# Designing an antibody against a Weeksella HTH cro/C1-type domain-containing protein

Target sequence: MKESDKAKRLILFLEEVRLKKNMSRYRLSKLTGLPESTIKRTLDFMNEPLLSNFLKIADALEVKVSAEVLNEASNK

Starting antibody Fv, with each chain numbered sequentially: VH: QVQLVQSGAEVKKPGSSVKVSCKASGGNFNNMSIIWVRQAPGQGLEWMGRIVARFGPTNYAQKFQGRVTITADKSTTTAYMELSSLRSEDTAVYYCARHDYTSSHEGFDDWGQGTLVTVSS VL: DIQMTQSPSTLSASVGDRVTITCRASQSVDEALAWYQQKPGKAPKLLIYKASDLESGVPSRFSGSGSGTEFTLTISSLQPDDFATYYCQQLWYTRWTFGQGTKLEIK

The predicted pose of the binder on its target:
């Protein structure tokens, strides 16, 4: 899977959380301090977003971001 | 331009259910939230709930939680509102409206023509 | 849920008058407020969104102002076509709510 496809899937996940909360992009802009145009470009994935913008959006949506080291699976 | 066309008027008995349809044409259905609003005779507008057409999440007004079900069919670009356990107080005109959830525009800019539902014995 | 309270409930005015209608929210809704016009037998029509932004095609005699909990809709010079019922609506919280309406009647 290409890195840009993973980034797009993470952005889609944030958009789905926002939609489940019935939170407007206007309200998200106010909560994050990001411009409405930045919110639109990010959530529409018009370009790859800055990591800092991704994290601000995640925080406003109360989404925890974490990472873990993958272990290589043995042949089964 | 987006056009919303609703199903025709209905007369229902107390205790039954009604399902009103709202067909969208024009625009991109996948960018729409379809909203349901009702208006009893001589009364104000009352928000019932909405669905995000592309992904399916719904939100309902507390008053209707447990009695209303809103669905969407992307293949026919049609949303549905079903209200169960009908009472005489549910007599109203039921409207659908749309909102582009991908914009910061905060308002319902296109509305259906309304569907009169009359609940009587 | 957030209560939206409009005043007055009914307003009588003459063509050419300047009129104002107010809307109060029980909690801050920031600027996430819309105004609608409705004539008998018709669906509502959006006039104002984001408290003060005029919807395309709406005459410039309509204007909105306010933020937080207090909002106004102003018609600068009333026309015959403006006799209708007006509703405010908040779109800040998950469950959107309308005001009870203000009927604008010819004097």
């Amino acid at each position: 899977m290409k890195e840009s496809d993973k980034a797009k899937r993470l952005i889609l996940f944030l958009e789905e959380v926002r939609l489940k909360k019935n939170m407007s992009r206007y309200r998200l802009s106010k909560l994050t301090g990001l411009p409405e145009s930045t919110i639109k470009r990010t959530l529409d994935f018009m370009n790859e977003p800055l990591l800092s913008n991704f994290l601000k959006i995640a925080d406003a949506l109360e989404v925890k971001v974490s990472a873990e080291v993958l272990n290589e699976a043995s042949n089964k | 331009q987006v056009q919303l066309v609703q199903s025709g008027a209905e007369v229902k008995k107390p205790g039954s259910s009604v399902k009103v349809s709202c067909k969208a044409s024009g625009g991109n259905f996948n960018n729409m939230s379809i909203i349901w609003v009702r208006q009893a005779p001589g009364q104000g507008l009352e928000w019932m709930g909405r669905i995000v057409a592309r992904f399916g999440p719904t939100n309902y007004a507390q008053k209707f939680q447990g009695r209303v079900t809103i669905t969407a069919d992307k293949s026919t670009t049609t949303a549905y509102m079903e209200l169960s356990s009908l009472r005489s107080e549910d007599t109203a005109v039921y409207y659908c409206a749309r909102h582009d959830y991908t914009s910061s525009h905060e308002g319902f800019d296109d509305w259906g023509q309304g569907t009169l539902v009359t609940v009587s014995s | 849920d957030i209560q939206m309270t409009q005043s007055p409930s009914t307003l009588s005015a003459s063509v050419g008058d300047r009129v104002t209608i107010t809307c109060r929210a029980s909690q801050s809704v920031d600027e996430a407020l819309a105004w609608y016009q409705q004539k008998p037998g018709k669906a509502p029509k959006l006039l104002i969104y984001k408290a003060s932004d005029l919807e395309s095609g709406v005459p410039s005699r309509f204007s909105g102002s306010g933020s937080g909990t207090e909002f106004t809709l102003t018609i600068s010079s009333l026309q015959p076509d403006d006799f209708a019922t007006y509703y405010c609506q908040q779109l800040w919280y998950t469950r959107w709510t309308f005001g009870q309406g203000t009927k604008l009647e010819i004097k």

Every structure and binding outcome described here is a computational prediction, not a measurement.

## CDR-H2 and the target's L19

What does H:P57V + H:S103K do to the starting design? H:P57 rests against the target's K20, and H:S103 only grazes its R25 (H: and L: mark the antibody's heavy and light chains; unprefixed residues are the target's).

The modelled interface improves, and this mutant becomes the template for further mutations. H:V57 reaches L19 as well as K20, H:F55 gains contact with E15, and H:K103 just brushes K40. Better nonpolar coverage of L19 is a plausible reason, though neither mutation is tested alone.

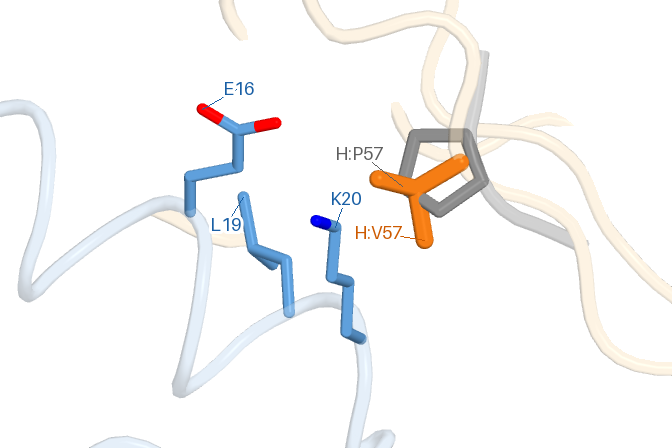
H:P57V near E16, L19 and K20, with the old side chain gray, the new one orange and target residues blue. These views use one predicted model apiece and draw its polar contacts as dashes; only those that persist from model to model count as bonds in the text.

How does H:F55H fare, given that H:F55 lies against E15, E16 and L19?

It is strongly disfavored by the calculation, which finds no reliable binding arrangement. Histidine is smaller and more polar, so it probably makes a poor cover for leucine and the glutamates' carbon stems.

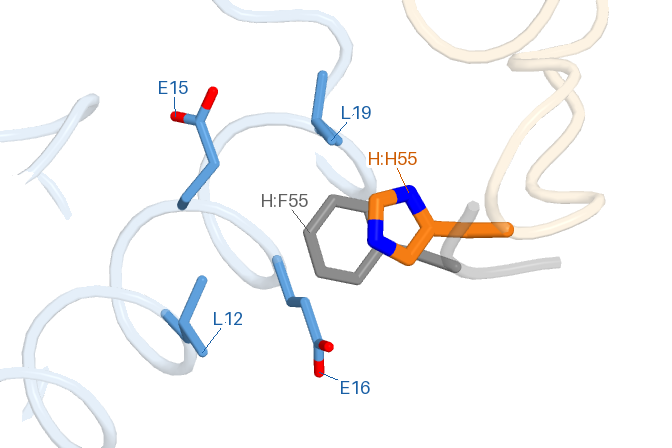
H:F55H with the target's L12, E15, E16 and L19.

What about H:F55W + H:T102W + L:Y93W? Besides H:F55's patch, this involves H:T102, which touches R25 and hydrogen-bonds through its backbone to R25 and K40, and L:Y93, which skims R27.

The mutant badly underperforms in silico, and its placement on the target is uncertain. The tryptophans may crowd the interface, but none can be singled out.

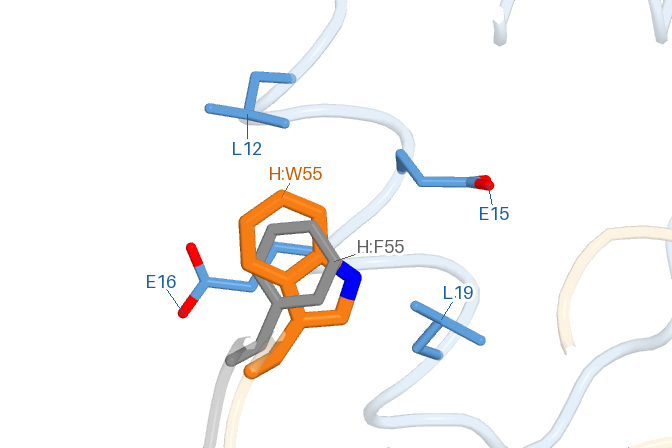
H:F55W overlaid on the template's pose, near L12, E15, E16 and L19.

## The target's surface from E15 to K40

What follows from H:T102V + H:E106Q + L:D30E? H:T102 engages R25 and K40, H:E106 leans on Y26, and L:D30 hydrogen-bonds to Y26 and forms a salt bridge with K30.

The modelled interface deteriorates sharply. H:V102 keeps only the backbone bond to R25. H:Q106 and L:E30 both touch Y26, but the aspartate's polar contacts are gone. These conservative swaps may upset interactions that depend on exact side-chain length and shape.

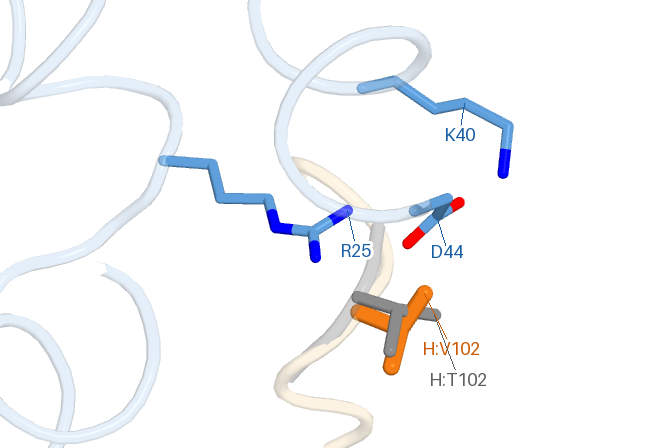
H:T102V beside the target's R25, K40 and D44.

How does the calculation treat H:R50G + L:W92L? H:R50 hydrogen-bonds to N22 and the L19 backbone. L:W92 spans Y26, R27 and K30, and its backbone bonds to R27.

The pair is predicted to be very damaging. H:G50 makes no lasting contact, and L:L92 touches only R27. H:N59 also loses its bond to the K20 backbone, and L:D30 its bonds to Y26 and K30. The large side chains probably support their neighbors as well as gripping the target.

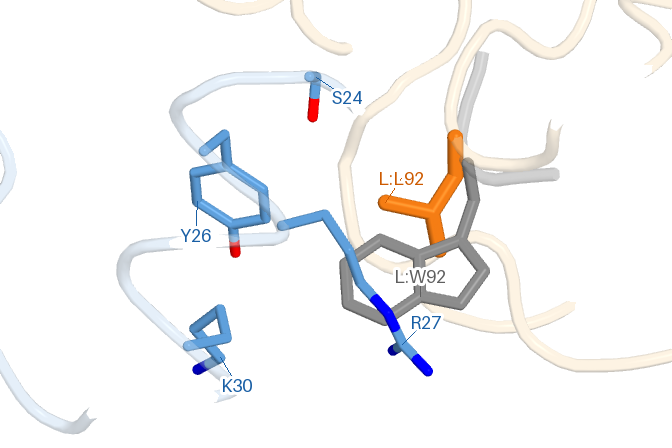
L:W92L among the target's S24, Y26, R27 and K30.

What happens with H:F55L, which replaces the ring over E15, E16 and L19 with an aliphatic side chain?

It is computed to be unfavorable, though less so than histidine. H:L55 retains E16 and L19 but misses E15. Nonpolar character seems to help, with phenylalanine's broad face covering the patch more fully.

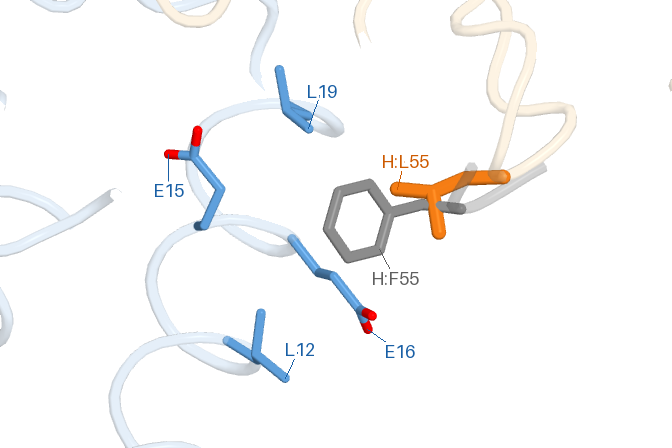
H:F55L with the target's L12, E15, E16 and L19.

Where does H:V52Y + H:N59E lead? H:V52 touches L19, while H:N59 sits against N22 and hydrogen-bonds to the K20 backbone.

The calculation heavily disfavors it and yields no trustworthy complex. Tyrosine may be too large beside L19, and glutamate cannot donate a hydrogen bond to a backbone carbonyl as asparagine can. Either could be responsible.

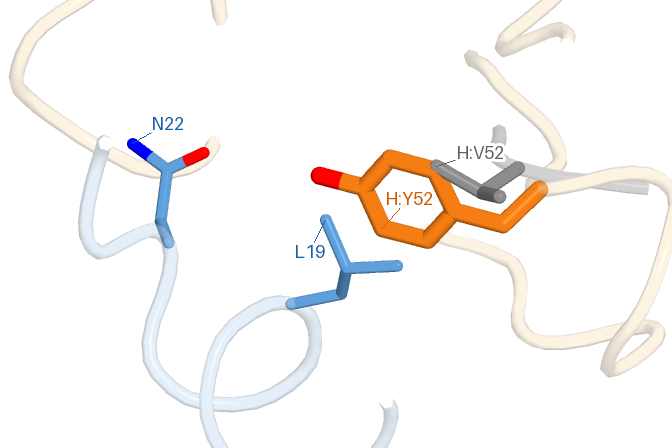
H:V52Y near the target's L19 and N22.

## CDR-L3, CDR-H3 and their neighbors

What is the effect of L:Y93D, where the tyrosine makes only glancing contact with R27?

This mutation is predicted to be advantageous and joins the template. L:D93 forms a salt bridge with R27, and L:D30 settles against Y26, although L:E31 and L:T94 give up hydrogen bonds to Y26 and K21, respectively. A carboxylate likely suits the nearby arginine better than a little-used ring.

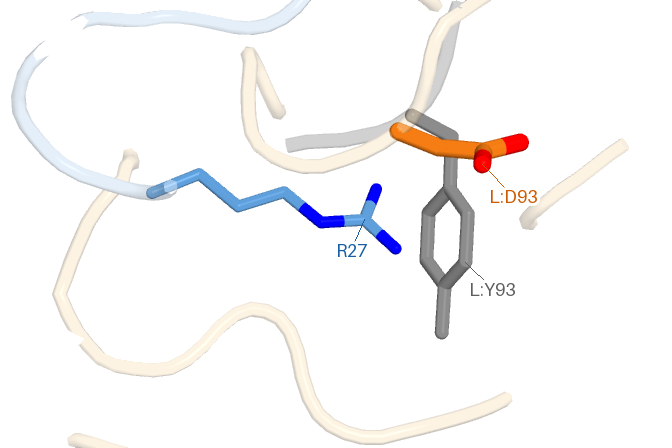
L:Y93D beside the target's R27.

How does H:Y101K + H:S104Y compare? H:Y101 covers L19 and bonds through its backbone to R18, while H:S104 hydrogen-bonds to E36.

It underperforms the template by a wide margin in silico. H:K101 loses its hold on R18 and L19, merely brushing E15 and R25. H:Y104 spreads over E36, S37 and K40 without the hydrogen bond. Broader contact apparently cannot replace the specific interactions lost.

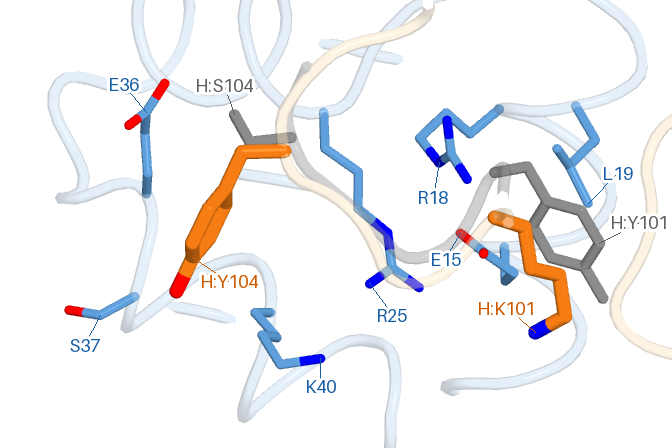
H:S104Y + H:Y101K with E15, R18, L19, R25, E36, S37 and K40.

What comes of H:S104K + L:D30Q + L:W92Y? H:S104 bonds to E36, L:D30 to Y26 and K30, and L:W92 lies across Y26, R27 and K30.

The combination is computed to be highly unfavorable, with no dependable binding geometry. Possible causes include removing the charge that pairs with K30, shrinking the aromatic surface and forcing a long lysine into serine's space.

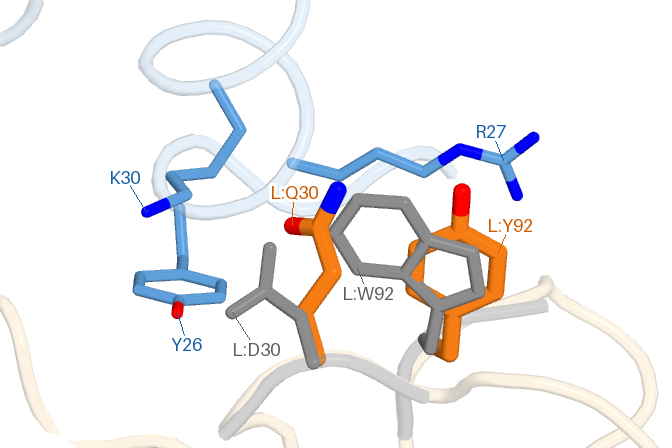
L:W92Y + L:D30Q overlaid on the template's pose, near Y26, R27 and K30.

What does H:N31R + H:G107N + L:T94S bring? Neither H:N31 nor H:G107 touches the target consistently. L:T94 contacts K21 and bonds through its backbone to N22.

The mutant outperforms the template in silico, so all three mutations are carried forward. L:S94 keeps the N22 bond, H:N107 stays off the target, H:R31 approaches the like-charged K40, and the L:D93 salt bridge disappears. These contacts do not explain the gain.

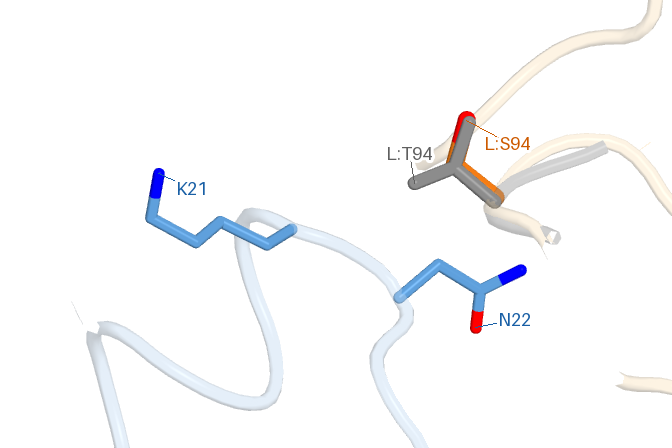
L:T94S next to the target's K21 and N22.

How does the new template respond to H:E106G + L:W92F + L:S94K? H:E106 now rests on S24, L:W92 still spans Y26, R27 and K30, and L:S94 bonds to N22.

The modelled interface deteriorates severely, and no convincing pose emerges. Glycine may loosen CDR-H3, phenylalanine offers less surface than tryptophan, and lysine adds positive charge near a basic stretch of the target. Their shares cannot be separated.

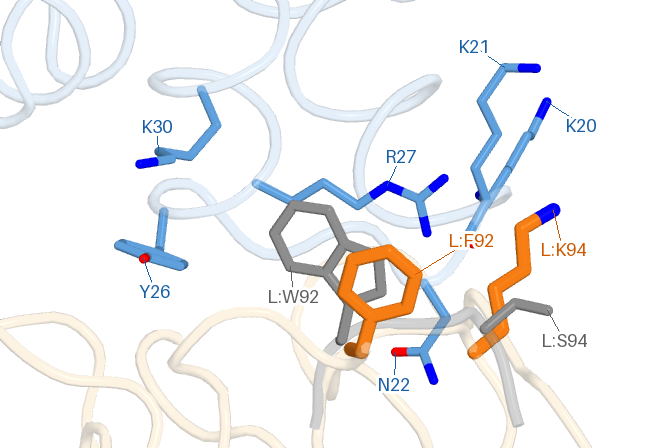
L:W92F + L:S94K overlaid on the template's pose, near K20, K21, N22, Y26, R27 and K30.

## The heavy-chain loops around L19 and R25

What results from H:R50F + H:V52W? H:R50 bonds to N22 and the L19 backbone, and H:V52 touches L19's side chain.

This mutant is strongly disfavored by the calculation. The antibody shifts on the target: both new rings contact L19 and H:W52 reaches E15, but the arginine's hydrogen bonds vanish and H:F55 leaves L19. The added bulk seems to displace existing contacts.

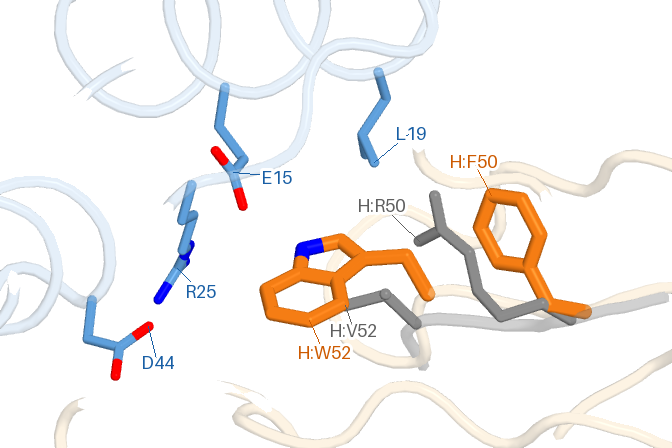
H:V52W + H:R50F with the template overlaid on the new pose, near E15, L19, R25 and D44.

What about H:F55R, which puts a positive charge where the ring meets E15, E16 and L19?

It is predicted to be highly damaging. H:R55 forms a salt bridge with E16 but abandons E15 and L19, and H:V57 loses L19 too. Despite its glutamates, this patch appears to reward nonpolar coverage more than charge pairing.

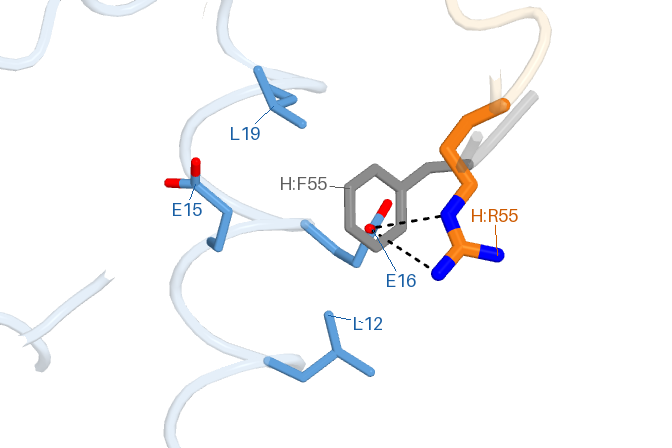
H:F55R with the target's L12, E15, E16 and L19.

How does H:T102Q perform, given the threonine's contact with R25 and its backbone bonds to R25 and K40?

The modelled interface deteriorates. H:Q102 keeps the R25 interactions but loses the K40 bond, as valine did, and H:S104 fits less closely against E36. Threonine's compact shape and hydroxyl together may help position the loop's backbone.

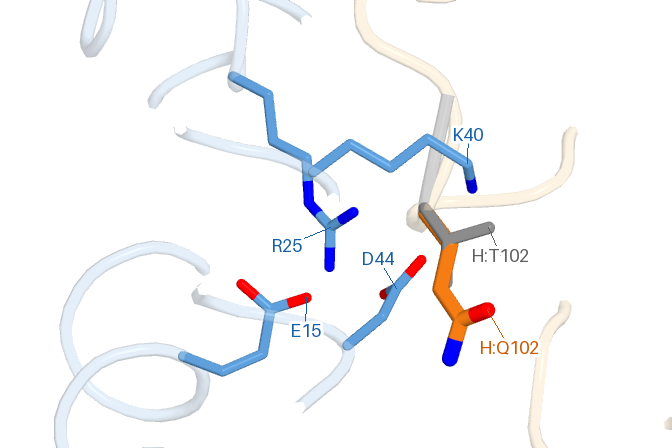
H:T102Q among the target's E15, R25, K40 and D44.

What is the verdict on H:R50Y + H:Y101F + L:D93S? H:R50 bonds to L19 and N22, H:Y101 engages R18 and L19, and L:D93 now only skims N22 and R27.

The set is computed to be very unfavorable. Yet H:Y50 bonds to the L19 and N22 backbones, H:F101 preserves the tyrosine's contacts, and L:S93 still grazes R27. H:T102 loses its K40 bond and H:N59 its contact with N22, but these changes only partly account for so large a drop.

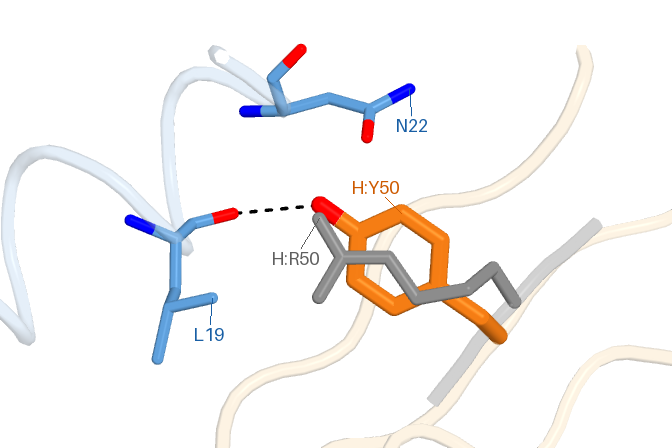
H:R50Y beside the target's L19 and N22.

How does H:R54Y + H:Y101E turn out? H:R54 lightly touches L12, while H:Y101 covers L19 and bonds to R18.

In silico, it greatly underperforms. H:Y54 remains peripheral, and H:E101 keeps the old contacts while adding a salt bridge to R18. However, H:V57 slips off L19 and H:T102 packs less closely against R25. A charge beside the leucine may cost more than the bridge returns, though H:R54Y could contribute.

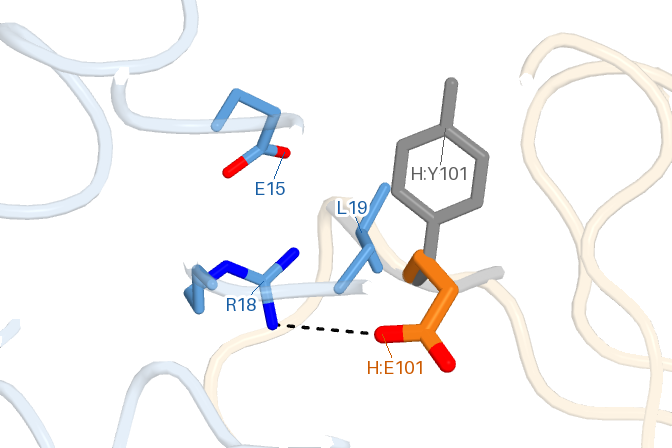
H:Y101E near the target's E15, R18 and L19.

What happens with H:Y101I + L:A32G? H:Y101 contacts R18 and L19, and L:A32 nestles against Y26.

The calculation disfavors the pair. H:I101 retains the R18 bond and L19 contact, but L:G32 scarcely reaches Y26. L:E31 gains contacts with Y26 and H:T102 with D44, while H:F55 loses E15. Both smaller side chains may leave a looser fit.

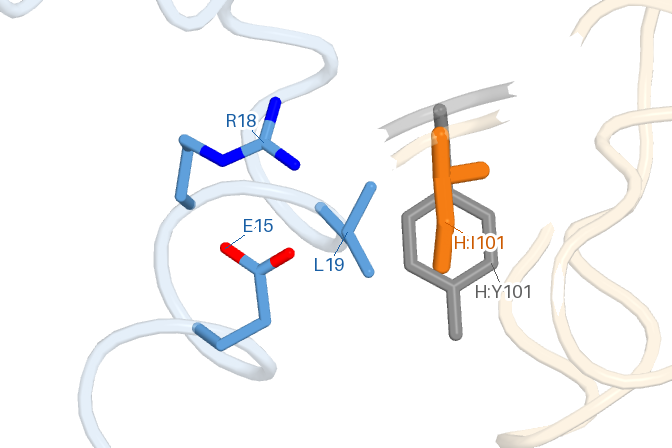
H:Y101I near the target's E15, R18 and L19.

## The whole interface

The best design carries H:N31R + H:P57V + H:S103K + H:G107N + L:Y93D + L:T94S. It far outperforms the starting antibody in silico, and its interface is predicted with confidence.

Its sequence is: VH: QVQLVQSGAEVKKPGSSVKVSCKASGGNFNRMSIIWVRQAPGQGLEWMGRIVARFGVTNYAQKFQGRVTITADKSTTTAYMELSSLRSEDTAVYYCARHDYTKSHENFDDWGQGTLVTVSS VL: DIQMTQSPSTLSASVGDRVTITCRASQSVDEALAWYQQKPGKAPKLLIYKASDLESGVPSRFSGSGSGTEFTLTISSLQPDDFATYYCQQLWDSRWTFGQGTKLEIK

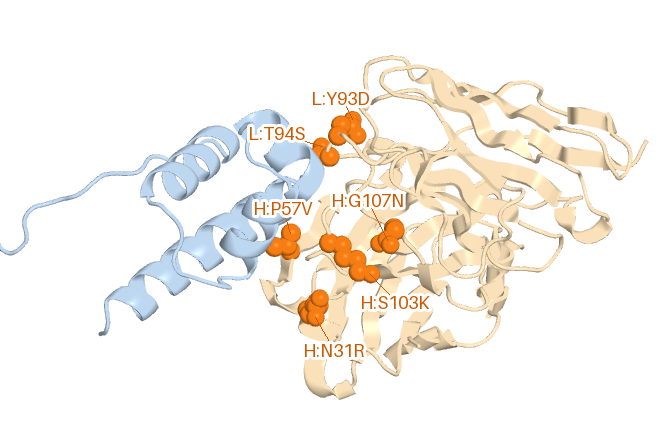
The whole final complex, with the target pale blue, the antibody pale orange and side chains that differ from the start as orange spheres.

The predictions favor a close nonpolar cover over the target's L19, supplied by H:F55, H:Y101 and the small H:V52 and H:V57. Phenylalanine beats histidine, leucine and arginine at H:55. Beside this patch, they favor hydrogen-bonding side chains, H:R50 and H:N59, for N22 and the backbone of L19 and K20.

In CDR-H3, they favor the compact H:T102, whose backbone meets R25 and K40, and the small hydroxyl-bearing H:S104 facing E36. Around Y26, R27 and K30, they favor the broad ring of L:W92, the methyl of L:A32 and the short acid L:D30, with aspartate preferred to tyrosine at L:93. Many of these preferences come from combined mutations and remain tentative.

The calculations argue against bulky rings at H:52, H:102 and H:104, against replacing H:R50 or shrinking L:W92, and against trading nonpolar coverage of L19 for a salt bridge.